The target was the PpiC domain of the chaperone SurA from Buchnera aphidicola subsp. Acyrthosiphon pisum: VTEFYMQHCLIKPSVILTNTEAKKKIFNIYENIKKGIYTFDDAVKNLSDDYYSSNKKGDLGWISKESLGFDLNKKFLILDKNEISEPVKSNWGWHIFKILD

The starting antibody Fv had heavy (HC) and light (LC) chains, each numbered sequentially: VH: EVQLVQSGAEVKKPGSSVKVSCKASGGIFSEWILSWVRQAPGQGLEWMGGIDLEDDIINYAQKFQGRVTITADESTSTAYMELSSLRSEDTAVYYCARIAEDFDNALDSWGQGTLVTVSS VL: NFMLTQPHSVSESPGKTVTISCTRSSGKGYRYHFYWYQQRPGSAPTTVIYRDTNRFSGVPDRFSGSIDSSSNSASLTISGLKTEDEADYYCQSDDIFQINGVFGGGTKLTVL

Modelled complex:
């Protein structure tokens, strides 16, 4: 079973940030990284709502292939090392992922 | 108050399909995330799949991929789970349940359960 | 994918304390949450603990949840046991990308 070593930037809906607003925010972050306005590491440190990983470059460790499901697994397999994903919704909120291995 | 009311018990033959309904009330259905969980007699809880109505995401457990279909009708505030190619080991109580608001992933409301018996 | 391991059964006398464990098999290097559900015979499950330690509304304070991140585990502790606590208890933990995630195999609590 294949696992991915991953980092993430998380925008988490809350009582003050609706799901729609969180979705809009993560897409904006994605575009800013793609345009070079700031790096993924900058976004993680300054913008991520996952305080456990924000000072660890967004480190999630190893995530199993089965946890991703079919569609996400295929998308992540074609990403180059250190390439960021498009925004993805999960049970935690909205993410941008970076695959390290 | 959030309430989930499921359709009644069913007896099915092997090879057929069953479609269980789950009617919701007490909130804004279009914003809900619902899970389907089953429990065979004397066994534990088994997650089958779920639907995020707000963002149109449907997930199925790998074991059920290809046999389960989860849908919803927002006009009637009703979710459905259909399981095809039934076998005797599919005999179970099927529950729908709502994930708590604000992404805390707890199932905070459960339907009463629907017994599906698969027998010759 | 990961598994959640619970003891098959536990028993204890009224008034005493029990602890039910739940160990996650994988997910090293990241944090996740645990949830606990109670199921009495013939009934649908109900929520006891959400997000590791928080009691759901209406749950007596003799129920408590805890985690041990070094062992990837959680515990449900029930003090002052009552006969009404006799039930099956299921843990659940985050499956980051799937709605609702994985359940443990359940623990049958007998109050003797």
């Amino acid at each position: 079973v294949t696992e991915f070593y991953m980092q993430h930037c998380l925008i988490k809906p809350s009582v003050i940030l609706t799901n729609t607003e969180a979705k809009k925010k993560i897409f904006n972050i994605y575009e800013n990284i793609k345009k070079g306005i700031y790096t993924f590491d900058d976004a993680v440190k300054n913008l991520s709502d996952d305080y456990y990983s924000s000072n660890k470059k967004g480190d999630l460790g190893w995530i199993s292939k089965e946890s991703l499901g079919f569609d996400l697994n295929k998308k992540f397999l074609i990403l180059d090392k250190n390439e960021i994903s498009e925004p993805v919704k999960s049970n935690w909120g909205w993410h941008i992922f970076k695959i390290l291995d | 108050e959030v309430q989930l009311v499921q359709s009644g018990a069913e007896v099915k033959k092997p090879g057929s399909s069953v479609k269980v309904s789950c009617k919701a009330s007490g909130g804004i259905f279009s914003e809900w995330i619902l899970s389907w969980v089953r429990q065979a007699p004397g066994q534990g809880l088994e997650w089958m799949g779920g639907i995020d109505l707000e963002d149109d995401i449907i997930n199925y457990a790998q074991k059920f991929q290809g046999r389960v279909t989860i849908t919803a009708d927002e006009s009637t505030s009703t979710a459905y789970m259909e399981l095809s190619s039934l076998r005797s080991e599919d005999t179970a109580v099927y529950y729908c349940a709502r994930i708590a608001e604000d992404f805390d992933n707890a199932l905070d409301s459960w339907g009463q359960g629907t017994l599906v018996t698969v027998s010759s | 994918n990961f598994m959640l391991t619970q003891p098959h059964s536990v028993s204890e006398s009224p008034g005493k304390t029990v602890t039910i464990s739940c160990t996650r098999s994988s997910g090293k290097g990241y944090r996740y949450h645990f949830y606990w559900y109670q199921q009495r015979p013939g009934s649908a499950p109900t929520t006891v603990i959400y997000r590791d330690t928080n009691r759901f509304s209406g749950v007596p304070d003799r129920f408590s949840g805890s985690i041990d991140s070094s062992s990837n585990s959680a515990s449900l502790t029930i003090s002052g046991l009552k006969t009404e606590d006799e039930a099956d208890y299921y843990c659940q933990s985050d499956d980051i990308f799937q709605i609702n995630g994985v359940f443990g195999g359940g623990t049958k609590l007998t109050v003797l």

All structures and outcomes here were predicted by computation, not measured experimentally.

## Step 1: LC 96

Ile96Met changed an LC CDR-L3 residue that lay against target Trp92 and His95 and hydrogen-bonded to Ser90 through its backbone. Under this mutation, predicted affinity held steady, and the working design stayed unchanged. Methionine kept those contacts and added a backbone bond to target Asn91, suggesting that either hydrophobic side chain fitted.

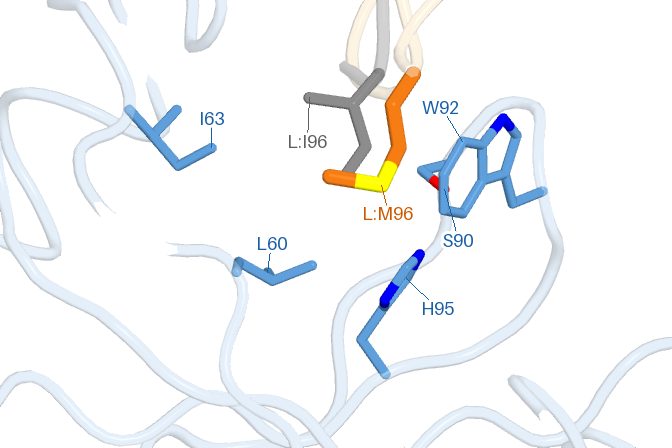
LC Ile96Met is shown (old side chain gray, new orange) with target Ser90, Trp92 and His95 (blue). In every panel, a dashed line is a polar contact in that particular model; the text goes by what most predictions agree on, which may be fewer bonds.

## Step 2: HC 103 and LC 96

LC Ile96Met returned alongside HC Phe103Arg, which replaced a ring resting on target Pro13. Modelled binding seemed stronger, and both mutations entered the working design. HC Arg103 found no lasting partner, LC Met96 touched target Leu60 and Trp92, and HC Glu101 gained a salt bridge to target Lys89. Since methionine alone had been neutral, arginine probably helped indirectly, perhaps in concert with it.

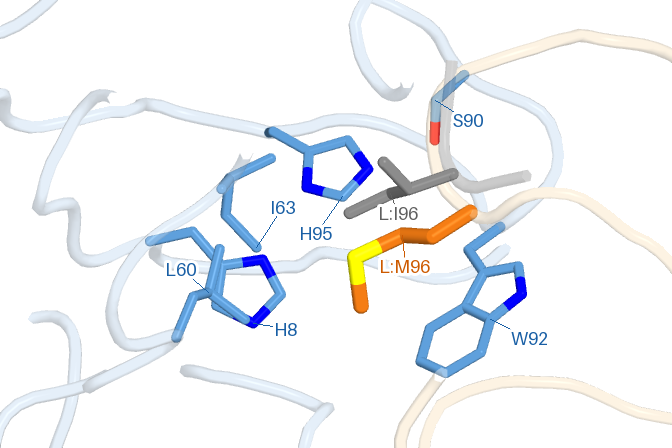
LC Ile96Met is shown with target Leu60, Trp92 and His95.

## Step 3: LC 98 and 99

LC Gln98Lys and Ile99Ser replaced residues that grazed target Asn91, with glutamine also brushing Ser67. The pair weakened the predicted interaction and was dropped. Both new residues hydrogen-bonded to target Asn91, and lysine also to the Glu66 backbone, so the local contacts did not explain the loss.

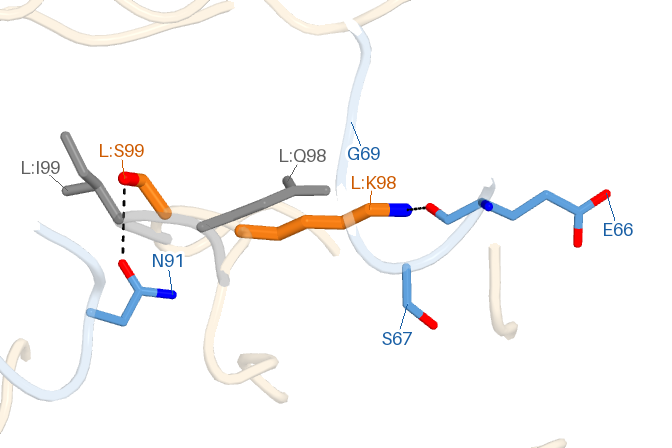
LC Gln98Lys and Ile99Ser are shown with target Glu66, Ser67 and Asn91.

## Step 4: LC 96 and 97

The reversion LC Met96Ile came with LC Phe97Ile, replacing a ring nestled among target Leu60, Ile63, Leu68, Leu72 and Phe97. Under these mutations, computed affinity stayed about level, and neither was kept. LC Ile96 regained target His95, while LC Ile97 reached only target Leu68 and Phe97. This hydrophobic patch apparently tolerated a smaller side chain, at least in this pairing.

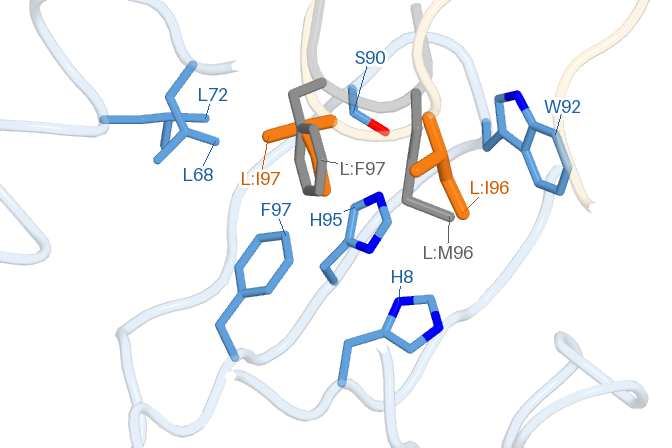
LC Met96Ile and Phe97Ile are shown with target Leu68, Trp92, His95 and Phe97.

## Step 5: LC 33 and 99

LC His33Arg changed a CDR-L1 residue with no stable contact, and LC Ile99Thr one that skimmed target Asn91. Predicted binding seemed stronger than for the working design, and both were adopted. Arginine lay against target Trp92 and hydrogen-bonded to the Asn91 backbone, while threonine packed against Asn91. Arginine's reach and flat, cationic tip may have suited this loop, though neither mutation was tested alone.

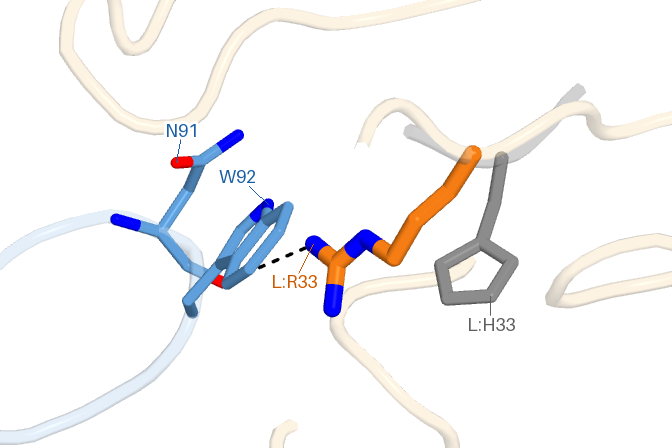
LC His33Arg is shown with target Asn91 and Trp92.

## Step 6: HC 105, LC 54 and 94

HC Asn105Gly and LC Asp94Asn altered two hydrogen-bond partners of target Asn91, while LC Asn54Glu changed a noncontacting residue. Together they weakened the modelled interaction and were discarded. Glycine only grazed Asn91, LC Asn94 bonded to target Trp92 instead, and LC Glu54 remained unengaged. LC Arg33 also lost its bond, so a looser hold on target Asn91 was a plausible cause.

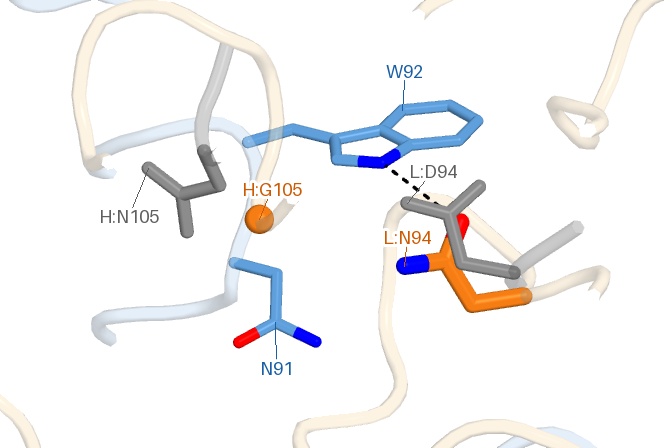
LC Asp94Asn and HC Asn105Gly are shown with target Asn91 and Trp92.

## Step 7: LC 31

LC Arg31Trp replaced a side chain lying against target Tyr52 and Trp92. Under this mutation, predicted affinity fell sharply, so arginine stayed. Tryptophan touched target Ile63 and Trp92, but the antibody shifted, and HC Glu54 lost its hydrogen bonds to target Asn19 and Thr20. The bulky double ring may have fitted only by disturbing distant contacts.

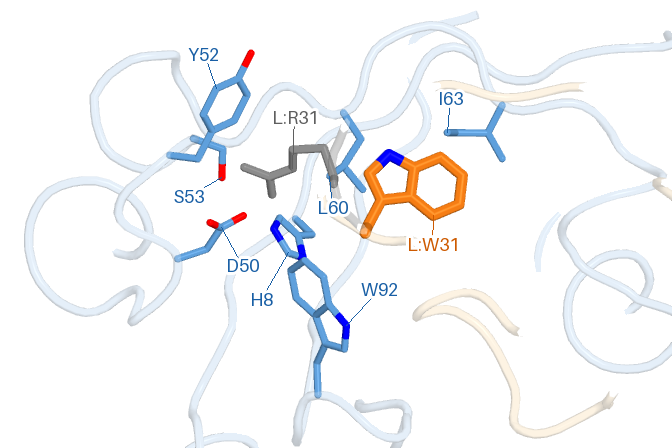
LC Arg31Trp is shown with target Tyr52, Ile63 and Trp92.

## Step 8: LC 30

LC Tyr30Arg removed a ring in marginal contact with target Leu60. Computed binding strength seemed higher, and the mutation joined the working design. Arginine made no persistent contact, leaving the gain structurally unexplained.

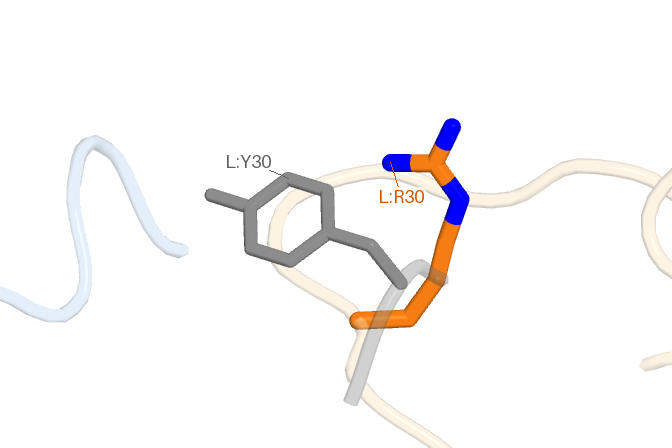
LC Tyr30Arg is shown with the old binder overlaid on the new pose and no target residue near enough to draw.

## Step 9: HC 54 and 55

HC Glu54His and Asp55Tyr replaced two CDR-H2 acids that hydrogen-bonded to target Asn19. Glutamate also bonded to target Thr20, while aspartate touched Trp94 and formed salt bridges with Lys23 and Lys89. The pair greatly weakened the predicted interaction and was rejected. No reliable binding arrangement emerged, possibly because the rings could not replace the acids' charge pairing and hydrogen bonds.

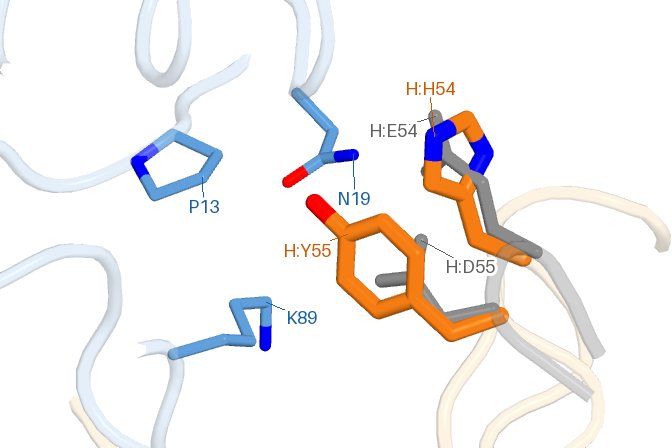
HC Glu54His and Asp55Tyr are shown with target Pro13, Asn19 and Lys89, the old binder overlaid on the new pose.

## Step 10: HC 101 and 102, LC 28

HC Glu101Gln and Asp102Glu in CDR-H3 accompanied LC Lys28Asn. The glutamate had contacted target Asn19 and Lys89, the aspartate Ser14 and Val15, and the lysine nothing consistently. Under these mutations, expected affinity rose slightly, and all were kept. HC Gln101 traded the Lys89 salt bridge for a hydrogen bond and added packing against target Pro13, while contacts at the other two positions were unchanged. That packing may have contributed, but no mutation was isolated.

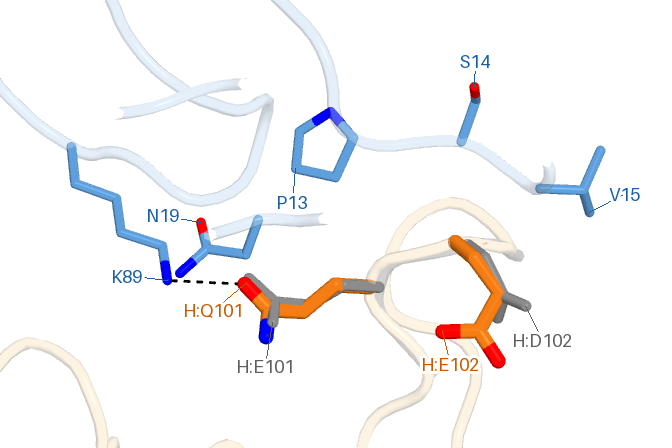
HC Glu101Gln and Asp102Glu are shown with target Pro13, Ser14, Val15 and Lys89.

## Step 11: HC 33 and 101, LC 30

HC Gln101Gly removed the side chain contacting target Pro13, Asn19 and Lys89, while HC Ile33Leu and LC Arg30Leu changed residues brushing target Lys89 and Trp92, respectively. Modelled binding seemed far weaker, and the working design stood. LC Leu30 reached target Ile63, but neither new HC residue held a contact. HC Glu102 also left target Ser14 and Val15 for Lys12, suggesting that flexible glycine might have unsettled CDR-H3.

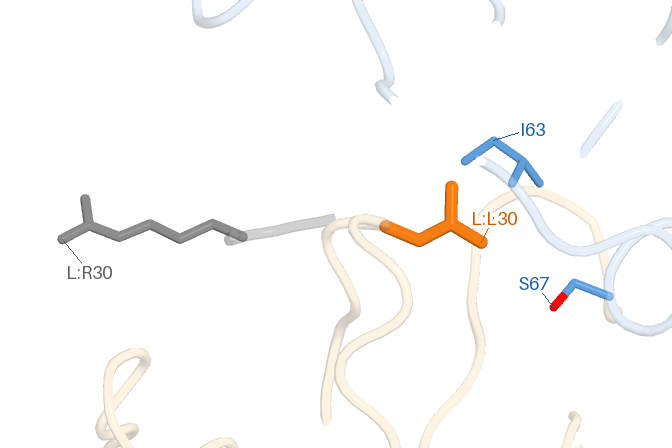
LC Arg30Leu is shown with target Ile63 and Ser67, the old binder overlaid on the new pose.

## Step 12: LC 100

LC Asn100Asp changed a CDR-L3 residue without a regular target partner. It weakened the computed interaction and was set aside. Aspartate found no partner either, although LC Arg31 moved from target Tyr52 toward Leu60 and Ile63. Any effect of the added charge was presumably indirect.

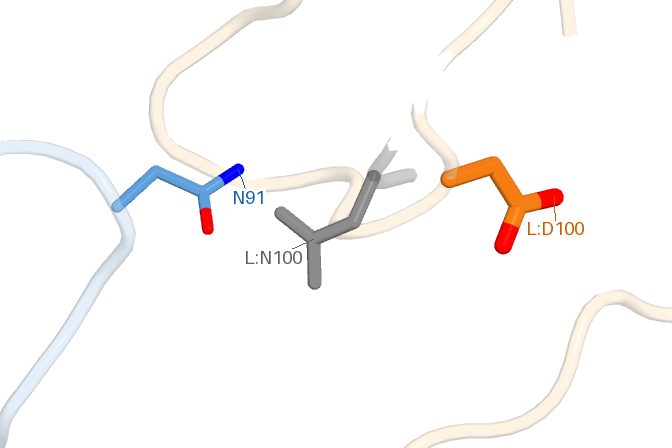
LC Asn100Asp is shown with target Asn91.

## Step 13: LC 98

LC Gln98Leu replaced a residue lightly touching target Glu66 and Ser67. Under this mutation, predicted affinity held steady, so glutamine remained. Leucine packed against target Ser67 and made a backbone hydrogen bond to Asn91, contacts that apparently added little.

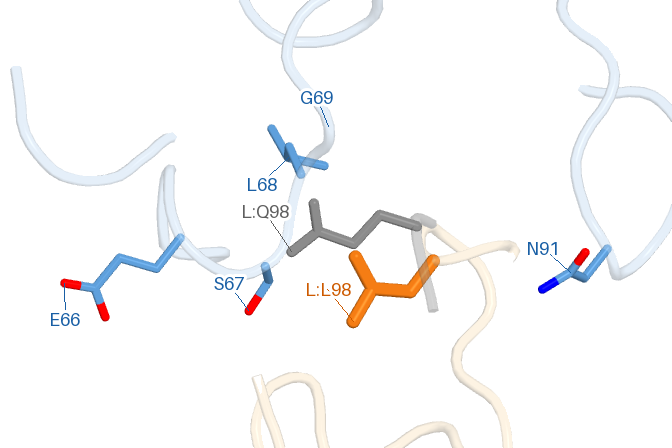
LC Gln98Leu is shown with target Glu66, Ser67 and Asn91.

## Step 14: LC 31

LC Arg31Tyr replaced a residue that formed a salt bridge with target Asp50, bonded to the Asp59 backbone and touched Tyr52, Leu60 and Trp92. Modelled binding seemed level with the working design, which was retained. Tyrosine met target Leu60 and Ile63, hydrogen-bonding to the Leu60 backbone, while LC Arg30 took over the salt bridge. That compensation and a smaller ring might explain why tyrosine was tolerated where tryptophan had not been.

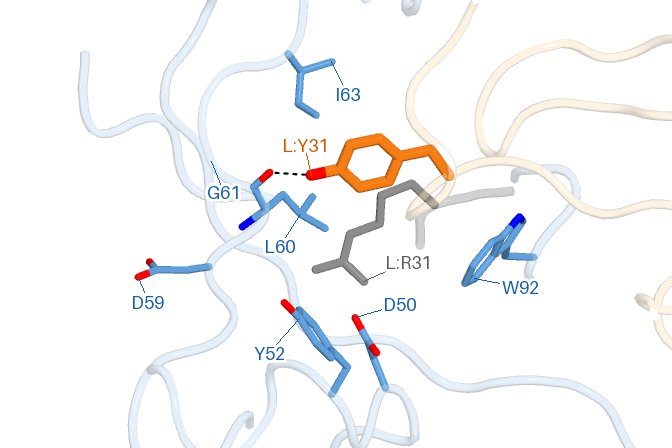
LC Arg31Tyr is shown with target Asp50, Leu60 and Ile63.

## What the predictions favored

The best design came from step 10: VH: EVQLVQSGAEVKKPGSSVKVSCKASGGIFSEWILSWVRQAPGQGLEWMGGIDLEDDIINYAQKFQGRVTITADESTSTAYMELSSLRSEDTAVYYCARIAQERDNALDSWGQGTLVTVSS VL: NFMLTQPHSVSESPGKTVTISCTRSSGNGRRYRFYWYQQRPGSAPTTVIYRDTNRFSGVPDRFSGSIDSSSNSASLTISGLKTEDEADYYCQSDDMFQTNGVFGGGTKLTVL

It carried HC Glu101Gln, Asp102Glu and Phe103Arg with LC Lys28Asn, Tyr30Arg, His33Arg, Ile96Met and Ile99Thr. Its predicted binding was far better than at the start, with moderate confidence in the interface.

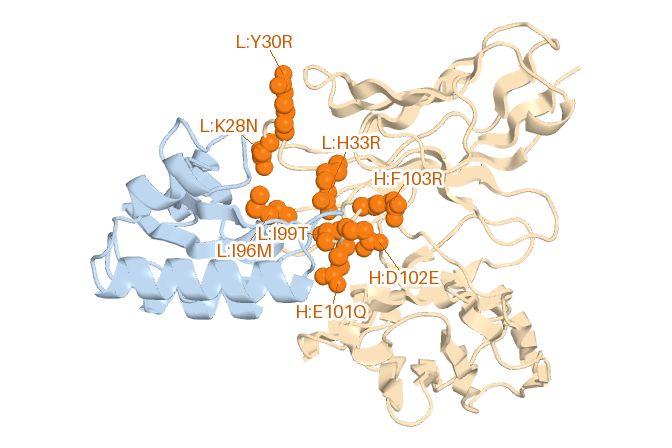
The final complex is shown with the target pale blue, the binder pale orange and mutated side chains as orange spheres.

On the HC, the predictions favored acids at 52, 54 and 55 facing target Asn19, Lys23 and Lys89, with Gln101 and Glu102 along target Pro13 to Val15. Around target Asn91 and Trp92, they favored hydrogen-bonding side chains, notably HC Asn105 and LC Arg33. They also favored hydrophobic residues at LC 96 and 97, arginine at LC 30, and arginine or tyrosine at LC 31.

They disfavored tryptophan at LC 31, aspartate at LC 100, LC Lys98 paired with Ser99, and combinations that replaced the acids at HC 54 and 55 or put glycine at HC 101 or 105.